Side-chain replacements in a minibinder against Bacillus Immunity protein 50

A loop phenylalanine, set directly beside a second one, was the most distinctive residue of the binding site on Immunity protein 50 from Bacillus. The site also took in several strands and other loops, and the binder was a three-helix design of 76 residues. All structures and binding effects described here were computed, and none was measured.

Target sequence, possibly a single domain of the protein: MQNISEHNFSELLGQSVKEINPEVNLPLIIVFEDGRLTVECAWRIRNHREVQVGKPDYELTNSDGSRFRKIARKLLLNRKVQKIHHFSPISDLTIEFDENVFLDIFHDSSFFEGWQLNIGDNFHVSLPGGSLG

Starting binder: SAAERFLFFAEQLKKNGSGPYDNLKKVYNVYDKRYKEETNPEDKEAIKKIKEALLEMMAKRKKKDKAEKKKKKKKN

Backbone model:
């Protein structure tokens, strides 16, 4: 079981999601008022009870995938960040938004980076293997 | 492909990258090691693009930090 780290990414708190990339062939990109999160690793959007959209759903190339991408956008757009949980030593994230929306991010590669977060003058990356850069 | 994923990361670094110099250096050293160990030519070239993006970010941060130091000296 991983521990919640002391990184709280406070600059992102209270920011609203301004844009989600619509393209099926790109990783999930979430643009905030003053920040940007790119997720190349495993992720899911959920509430307290169930997964609403996962990365495999989002990446389908059929009409179901198109529907899931619209749902993901509807769930995230204009939501405000209430809390970010960073886990260590493998850098998973959980972002709590208002209105019972959660984004869980799971670093899942020894070979690749997982996610990147730019906030103001700060840059963070989950490095191959999962450590925080 | 692996090369495509590395190139995407390099592109994101070039577009949006900024950070403290020491943090960028740490990330650079990770990919410098990966570059030296990589034997697949396409992957190696893509990792080189990540290194180049990080070096550019480091140079920009060093210039910014130097300019801010000059501003503080002028105010004093």
């Amino acid at each position: 079981m991983q521990n919640i780290s002391e990184h709280n990414f406070s600059e992102l708190l209270g920011q609203s999601v301004k844009e989600i990339n619509p393209e099926v062939n790109l990783p999930l990109i979430i643009v905030f008022e003053d920040g940007r999160l790119t997720v190349e690793c495993a992720w899911r959007i959920r509430n307290h009870r169930e997964v609403q959209v996962g990365k495999p759903d989002y990446e389908l190339t059929n009409s179901d995938g198109s529907r899931f991408r619209k749902i993901a956008r509807k769930l995230l757009l204009n939501r405000k960040v209430q809390k970010i949980h960073h886990f260590s030593p493998i850098s998973d994230l959980t972002i709590e938004f208002d209105e019972n929306v959660f984004l869980d991010i799971f670093h899942d590669s020894s070979f690749f980076e997982g996610w990147q977060l730019n906030i103001g003058d700060n840059f963070h990356v989950s490095l191959p293997g999962g450590s925080l850069g | 492909s692996a090369a495509e994923r590395f190139l995407f990361f390099a592109e994101q670094l070039k577009k949006n990258g900024s950070g403290p110099y020491d943090n960028l250096k740490k990330v650079y050293n990770v990919y410098d090691k990966r570059y030296k160990e990589e034997t697949n030519p396409e992957d190696k070239e893509a990792i080189k693009k990540i290194k180049e993006a990080l070096l550019e970010m480091m140079a920009k941060r060093k210039k910014k930090d130097k300019a801010e130091k000059k501003k503080k000296k002028k105010k004093n």

Each mutant was made from the current lead, meaning the best design up to that point.

The R5K and K64Q form of the binder was predicted to grip the target less tightly than the starting design. In helix 1, R5 had formed a salt bridge with target E40 and hydrogen bonds to the backbone of target E40 and E113, whereas lysine kept only the packing against target F112. In helix 3, Q64 gave up the salt bridge to target D121. Either loss could have mattered, and neither replacement was kept.

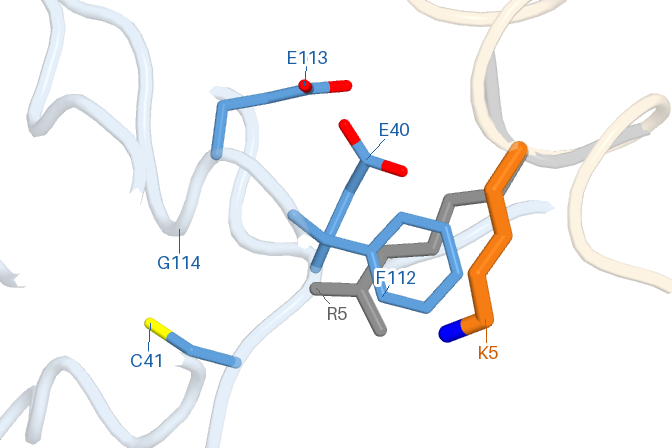
R5K is shown near target E40, F112 and E113, with the old side chain gray, the new one orange and target residues blue. Here and below, any dashes link polar atoms that lie close in one sampled model; the text follows the consensus of the predictions, so the two can differ.

The predicted effect of A2M on binding was unfavorable. Alanine in helix 1 had rested on target F112, and methionine reached target F111 as well, while binder F8 gained contact with target I29. These added contacts did not explain the decline, and alanine stayed.

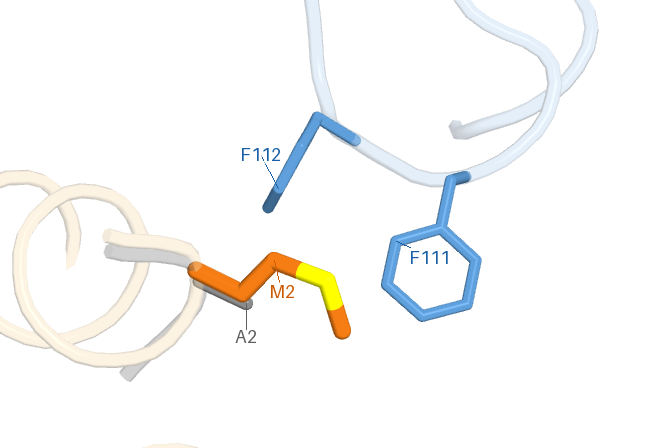
A2M is shown beside target F111 and F112.

The binder was changed by N23T, and what followed was enhanced binding in the model. Asparagine in helix 2 had made no lasting contact, and threonine only grazed target F123 and G133. Elsewhere, binder K15 gained a salt bridge to target E23, while binder F9 and S18 lost their packing on target F123 and D121, respectively. The benefit may therefore have been indirect. This mutant became the current lead.

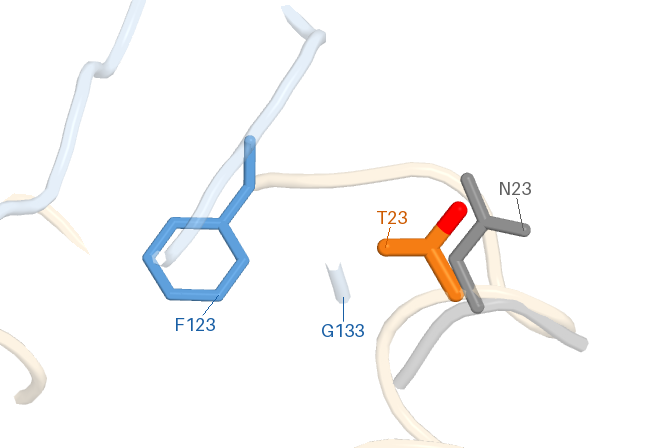
N23T is shown beside target F123 and G133.

With F9L and Q12L in place, the binder was predicted to underperform the current lead by a wide margin. In helix 1, F9 had lain against target E113, Q116 and V125, and Q12 had lightly brushed target I29, R36, T38 and Q116. The mutant could not be placed reliably on the target. Loss of the broad aromatic ring was a plausible cause, though not separable from the change at Q12.

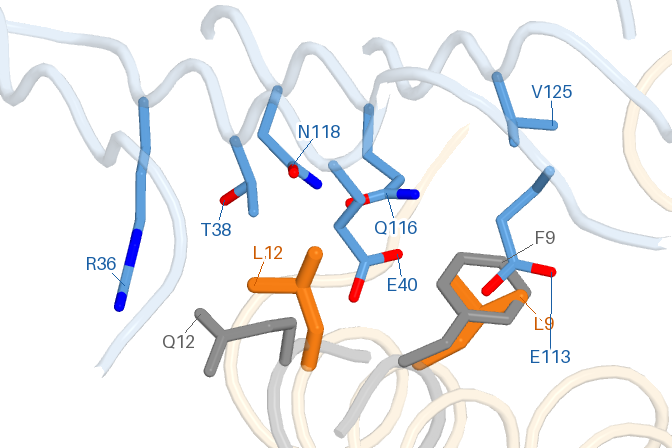
F9L and Q12L are shown among target R36, T38, E113, Q116 and V125.

For the Y31M and R34V variant, the computed verdict was a severely impaired binder. In helix 2, Y31 had hydrogen-bonded to target E113 and leaned on target P128, while R34 had lain against target F111 and bonded to its backbone. No trustworthy bound arrangement emerged. Neither new side chain could donate those hydrogen bonds, which may have left this end of the helix unanchored.

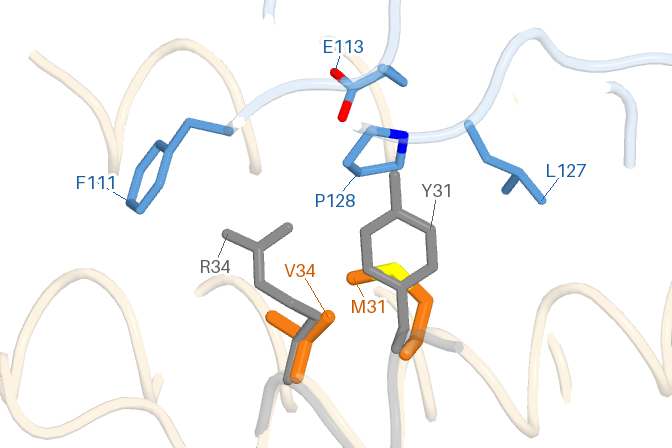
Y31M and R34V, laid onto the earlier design's pose, are shown with target F111, E113, L127 and P128.

L13Q left the modelled hold on the target looser than that of the current lead. Glutamine preserved this helix 1 position's contact with target F123 and added hydrogen bonds to target Q116 and N118. Among other shifts, binder K15 lost its salt bridge to target E23 and binder K26 its bond to the backbone of target L132. The new bonds may not have repaid the cost of stripping water from an amide beside an aromatic ring.

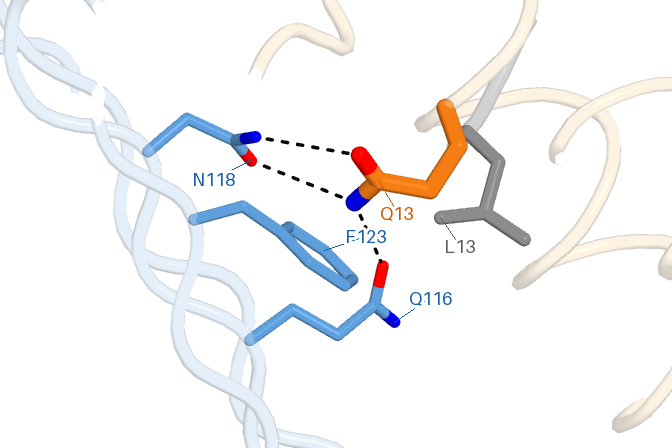
L13Q is shown with target Q116, N118 and F123.

The F9I and K64R form was expected to grip the target less tightly. Arginine maintained the salt bridge to target D121, but isoleucine touched only target E113, falling short of target Q116 and V125. Binder R5 also lost its packing on target E40 and its bond to the backbone of target E113. The contacts pointed toward position 9, although this pair alone could not establish that.

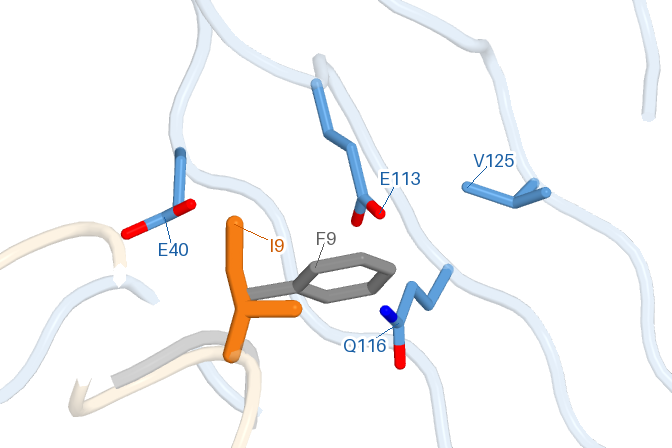
F9I is shown with target E40, E113, Q116 and V125.

F8Y with L24M had a strongly unfavorable effect on predicted binding. F8 in helix 1 had spread across target L26, P27, T38 and E40, of which tyrosine retained only P27. In helix 2, methionine lost the contact that L24 had made with target F123. The added hydroxyl may have displaced the ring, but the missing leucine contact could equally have been responsible.

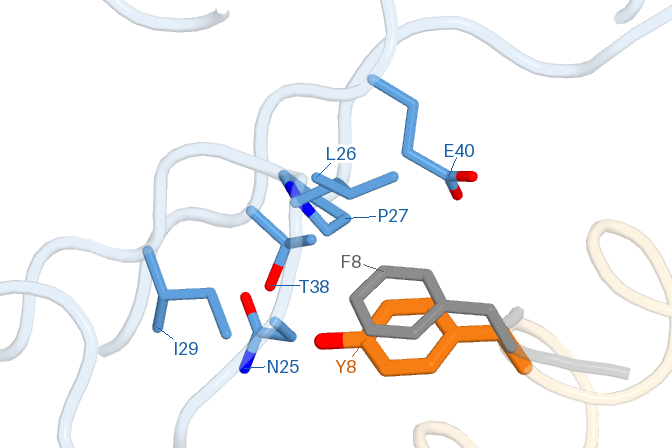
F8Y is shown among target L26, P27, I29, T38 and E40.

The binder was changed by A2M and F9L, and a large impairment of computed binding followed. The model found no dependable placement, so the fate of the old contacts, A2 with target F112 and F9 with target E113, Q116 and V125, could not be read. A2M alone had done less harm in the starting design, which suggested that F9L added to the damage.

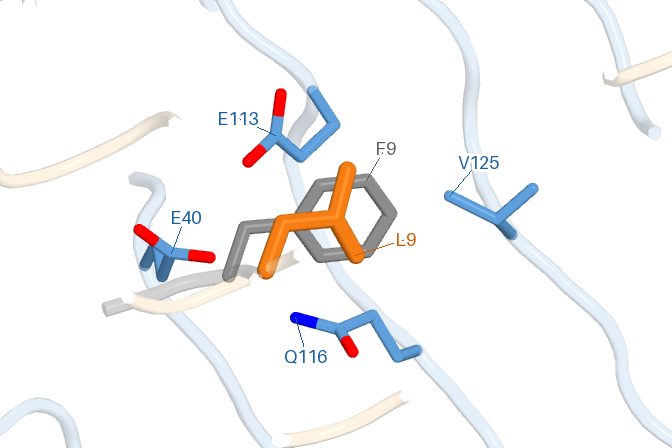
F9L is shown with target E40, E113, Q116 and V125.

With F6S and R61M in place, the binder fell far below the current lead in predicted binding. F6 in helix 1 had nestled against target F111 and F112, whereas serine scarcely reached F112. In helix 3, methionine lost the hydrogen bond from R61 to the backbone of target D121. Aromatic packing and a polar anchor disappeared together, so their shares of the loss remained unknown.

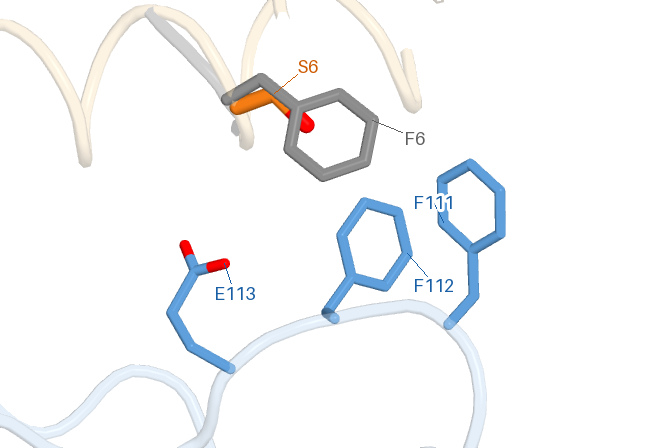
F6S is shown beside target F111, F112 and E113.

For the E38N variant, the predicted verdict was a roughly equivalent binder. This loop glutamate had only skimmed target F111, and asparagine made no steady contact, as might be expected at the rim of an interface. Binder S18 gained a backbone hydrogen bond to target N118 without evident benefit. The current lead remained the N23T design.

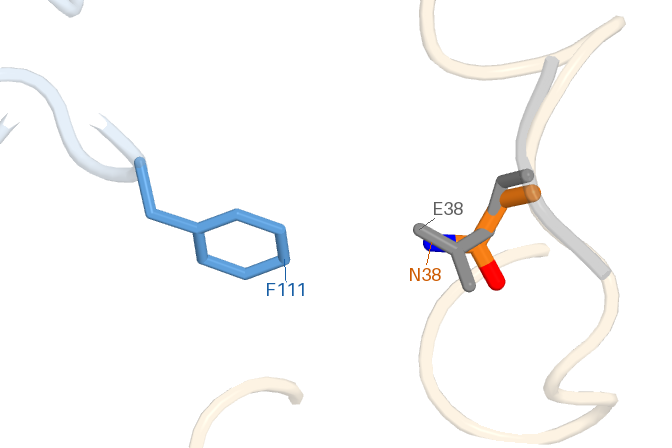
E38N is shown near target F111.

F9I alone left the computed hold on the target much looser. Isoleucine again kept only target E113, binder R5 lost the same contacts as before, and binder V27 came away from target V125. A shorter, branched side chain apparently could neither cover the ring's footprint nor support the contacts around it. The milder decline alongside K64R hinted that arginine had partly compensated.

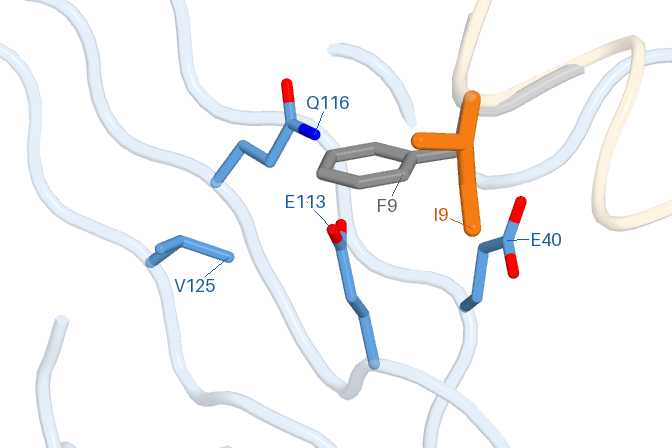
F9I is shown amid target E40, E113, Q116 and V125.

The R5Y and K15L form was predicted to grip the target less tightly. Tyrosine still lay against target F112 but lost the salt bridge to target E40 and the backbone hydrogen bonds, much as lysine had. Leucine removed a positive charge from beside target R36, but also the salt bridge to target E23. Any relief from repulsion seemed to be outweighed by the lost polar contacts.

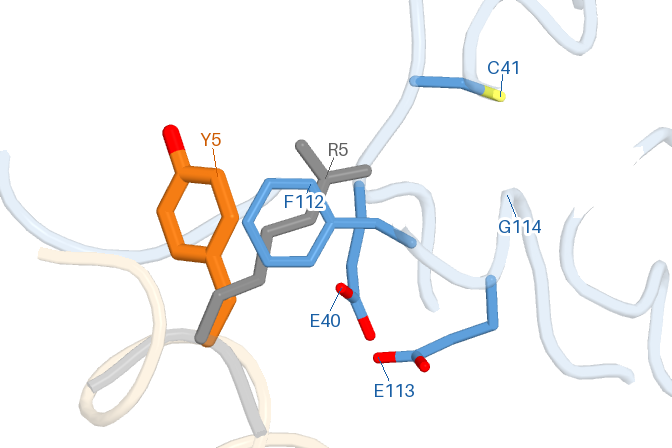
R5Y is shown near target E40, F112 and E113.

R34K with D43T had a favorable effect on modelled binding. Lysine retained the hydrogen bond to the backbone of target F111, and its packing moved from that residue to target P128. Position 43 in helix 3 had no regular contact with the target before or after. The contacts offered no clear reason for the gain, and both replacements were carried into the current lead.

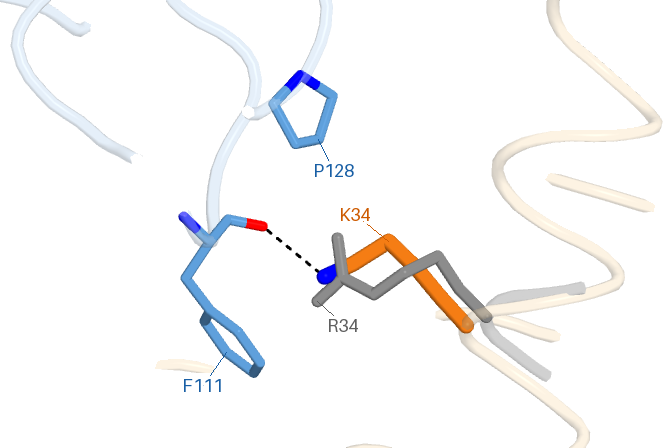
R34K is shown with target F111 and P128.

The binder was changed by F8I and K34R, with essentially no net effect on predicted binding. F8 had covered target L26, P27, I29, T38 and E40, while isoleucine met only P27. Arginine returned to packing on target F111. New contacts from binder Q12 to target I29 and T38, and from binder K15 to target R36, may have made up for the ring. The pair was not adopted.

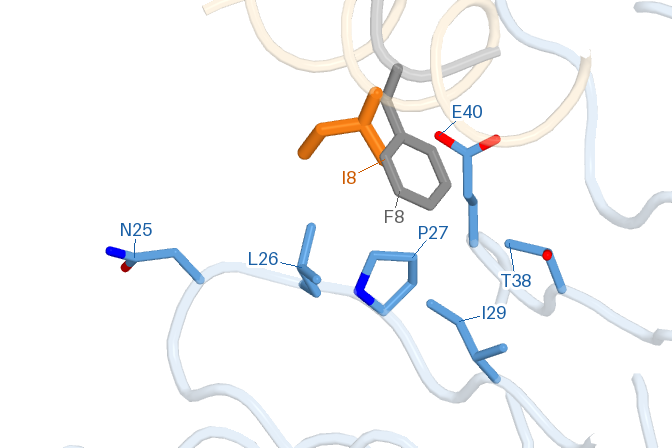
F8I is shown among target L26, P27, I29, T38 and E40.

With S18V and Y21L in place, the binder was predicted to outperform the current lead. In the loop after helix 1, serine had hydrogen-bonded to target D121. Valine instead rested against that residue and made a backbone hydrogen bond to target N118. Binder N16 gained a bond to target Q116, and binder Q12 and K15 settled against target T38 and R36, respectively, although binder R5 lost its bond to the backbone of target E40. Position 21 in helix 2 made no sustained contact in either form. Better seating of the loop was a plausible explanation, to which either replacement could have contributed, and both were kept.

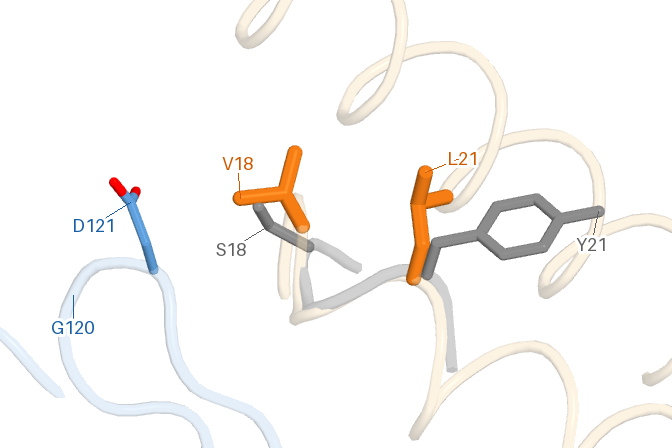
S18V and Y21L are shown with target G120 and D121.

For the F9L and K15Y variant, the computed verdict was an impaired binder. Leucine reached target E113 and Q116 but no longer V125, while tyrosine kept the contact with target R36 without lysine's like charge. The recently gained contacts of binder Q12, N16 and V18 with target T38, Q116 and N118 were lost. This fitted a need for the ring at position 9, though K15Y may have shared the blame.

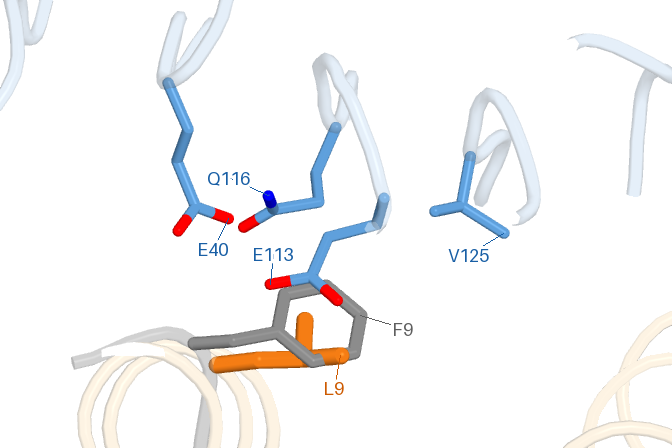
F9L is shown amid target E40, E113, Q116 and V125.

K34R left the predicted hold on the target about as it was. Both side chains bonded to the backbone of target F111, and arginine also lay against that residue, while binder R5 regained its bond to the backbone of target E40. Lysine stayed. The two appeared interchangeable here, which cautioned against crediting the earlier gain to R34K alone and suggested that F8I had itself been close to neutral.

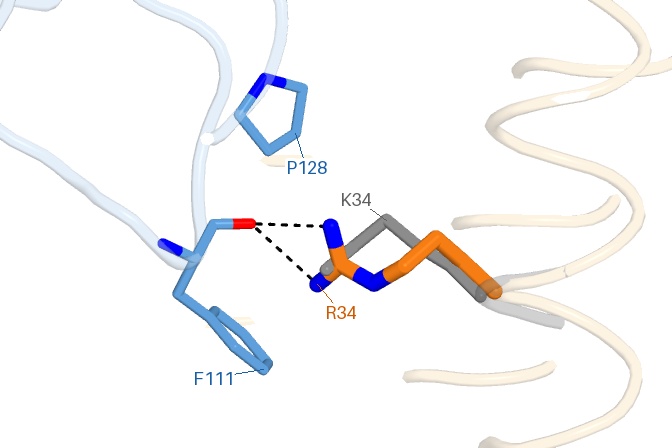
K34R is shown with target F111 and P128.

The best design overall carried S18V, Y21L, N23T, R34K and D43T. It was predicted to bind far better than the starting design, and its interface was modelled with confidence.

Final binder: SAAERFLFFAEQLKKNGVGPLDTLKKVYNVYDKKYKEETNPETKEAIKKIKEALLEMMAKRKKKDKAEKKKKKKKN

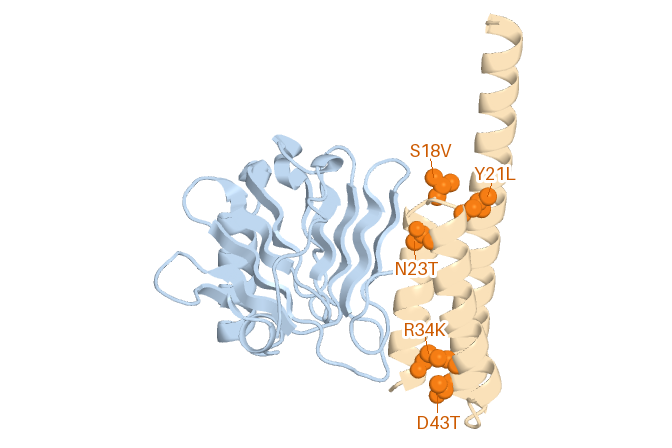
The whole final complex is shown with the target pale blue, the binder pale orange and the side chains that differ from the start as orange spheres.

The predictions favored a binder that kept its helix 1 anchors. The clearest was phenylalanine at position 9, spanning target E113, Q116 and V125, since every mutant with leucine or isoleucine there fared worse. Leucine at 13 suited target F123 better than glutamine, and alanine at 2 suited target F112 better than methionine. Paired replacements gave less direct support for arginine at 5 against target E40 and phenylalanine at 6 against target F111 and F112. Position 8 appeared to accept either phenylalanine or isoleucine, whereas tyrosine, tried only with L24M, did poorly.

Beyond helix 1, the favored designs had leucine at 24 against target F123, tyrosine at 31 bonded to target E113, lysine or arginine at 34 reaching the backbone of target F111, and basic side chains at 61 and 64 near target D121, again largely on evidence from pairs. Predicted gains came from modest changes around these anchors: threonine at 23, valine at 18 with leucine at 21, and lysine at 34 with threonine at 43. The models argued against shrinking the rings at binder positions 6 and 9, removing the charged partners of target E40 and D121, or assuming that more contacts meant a better design.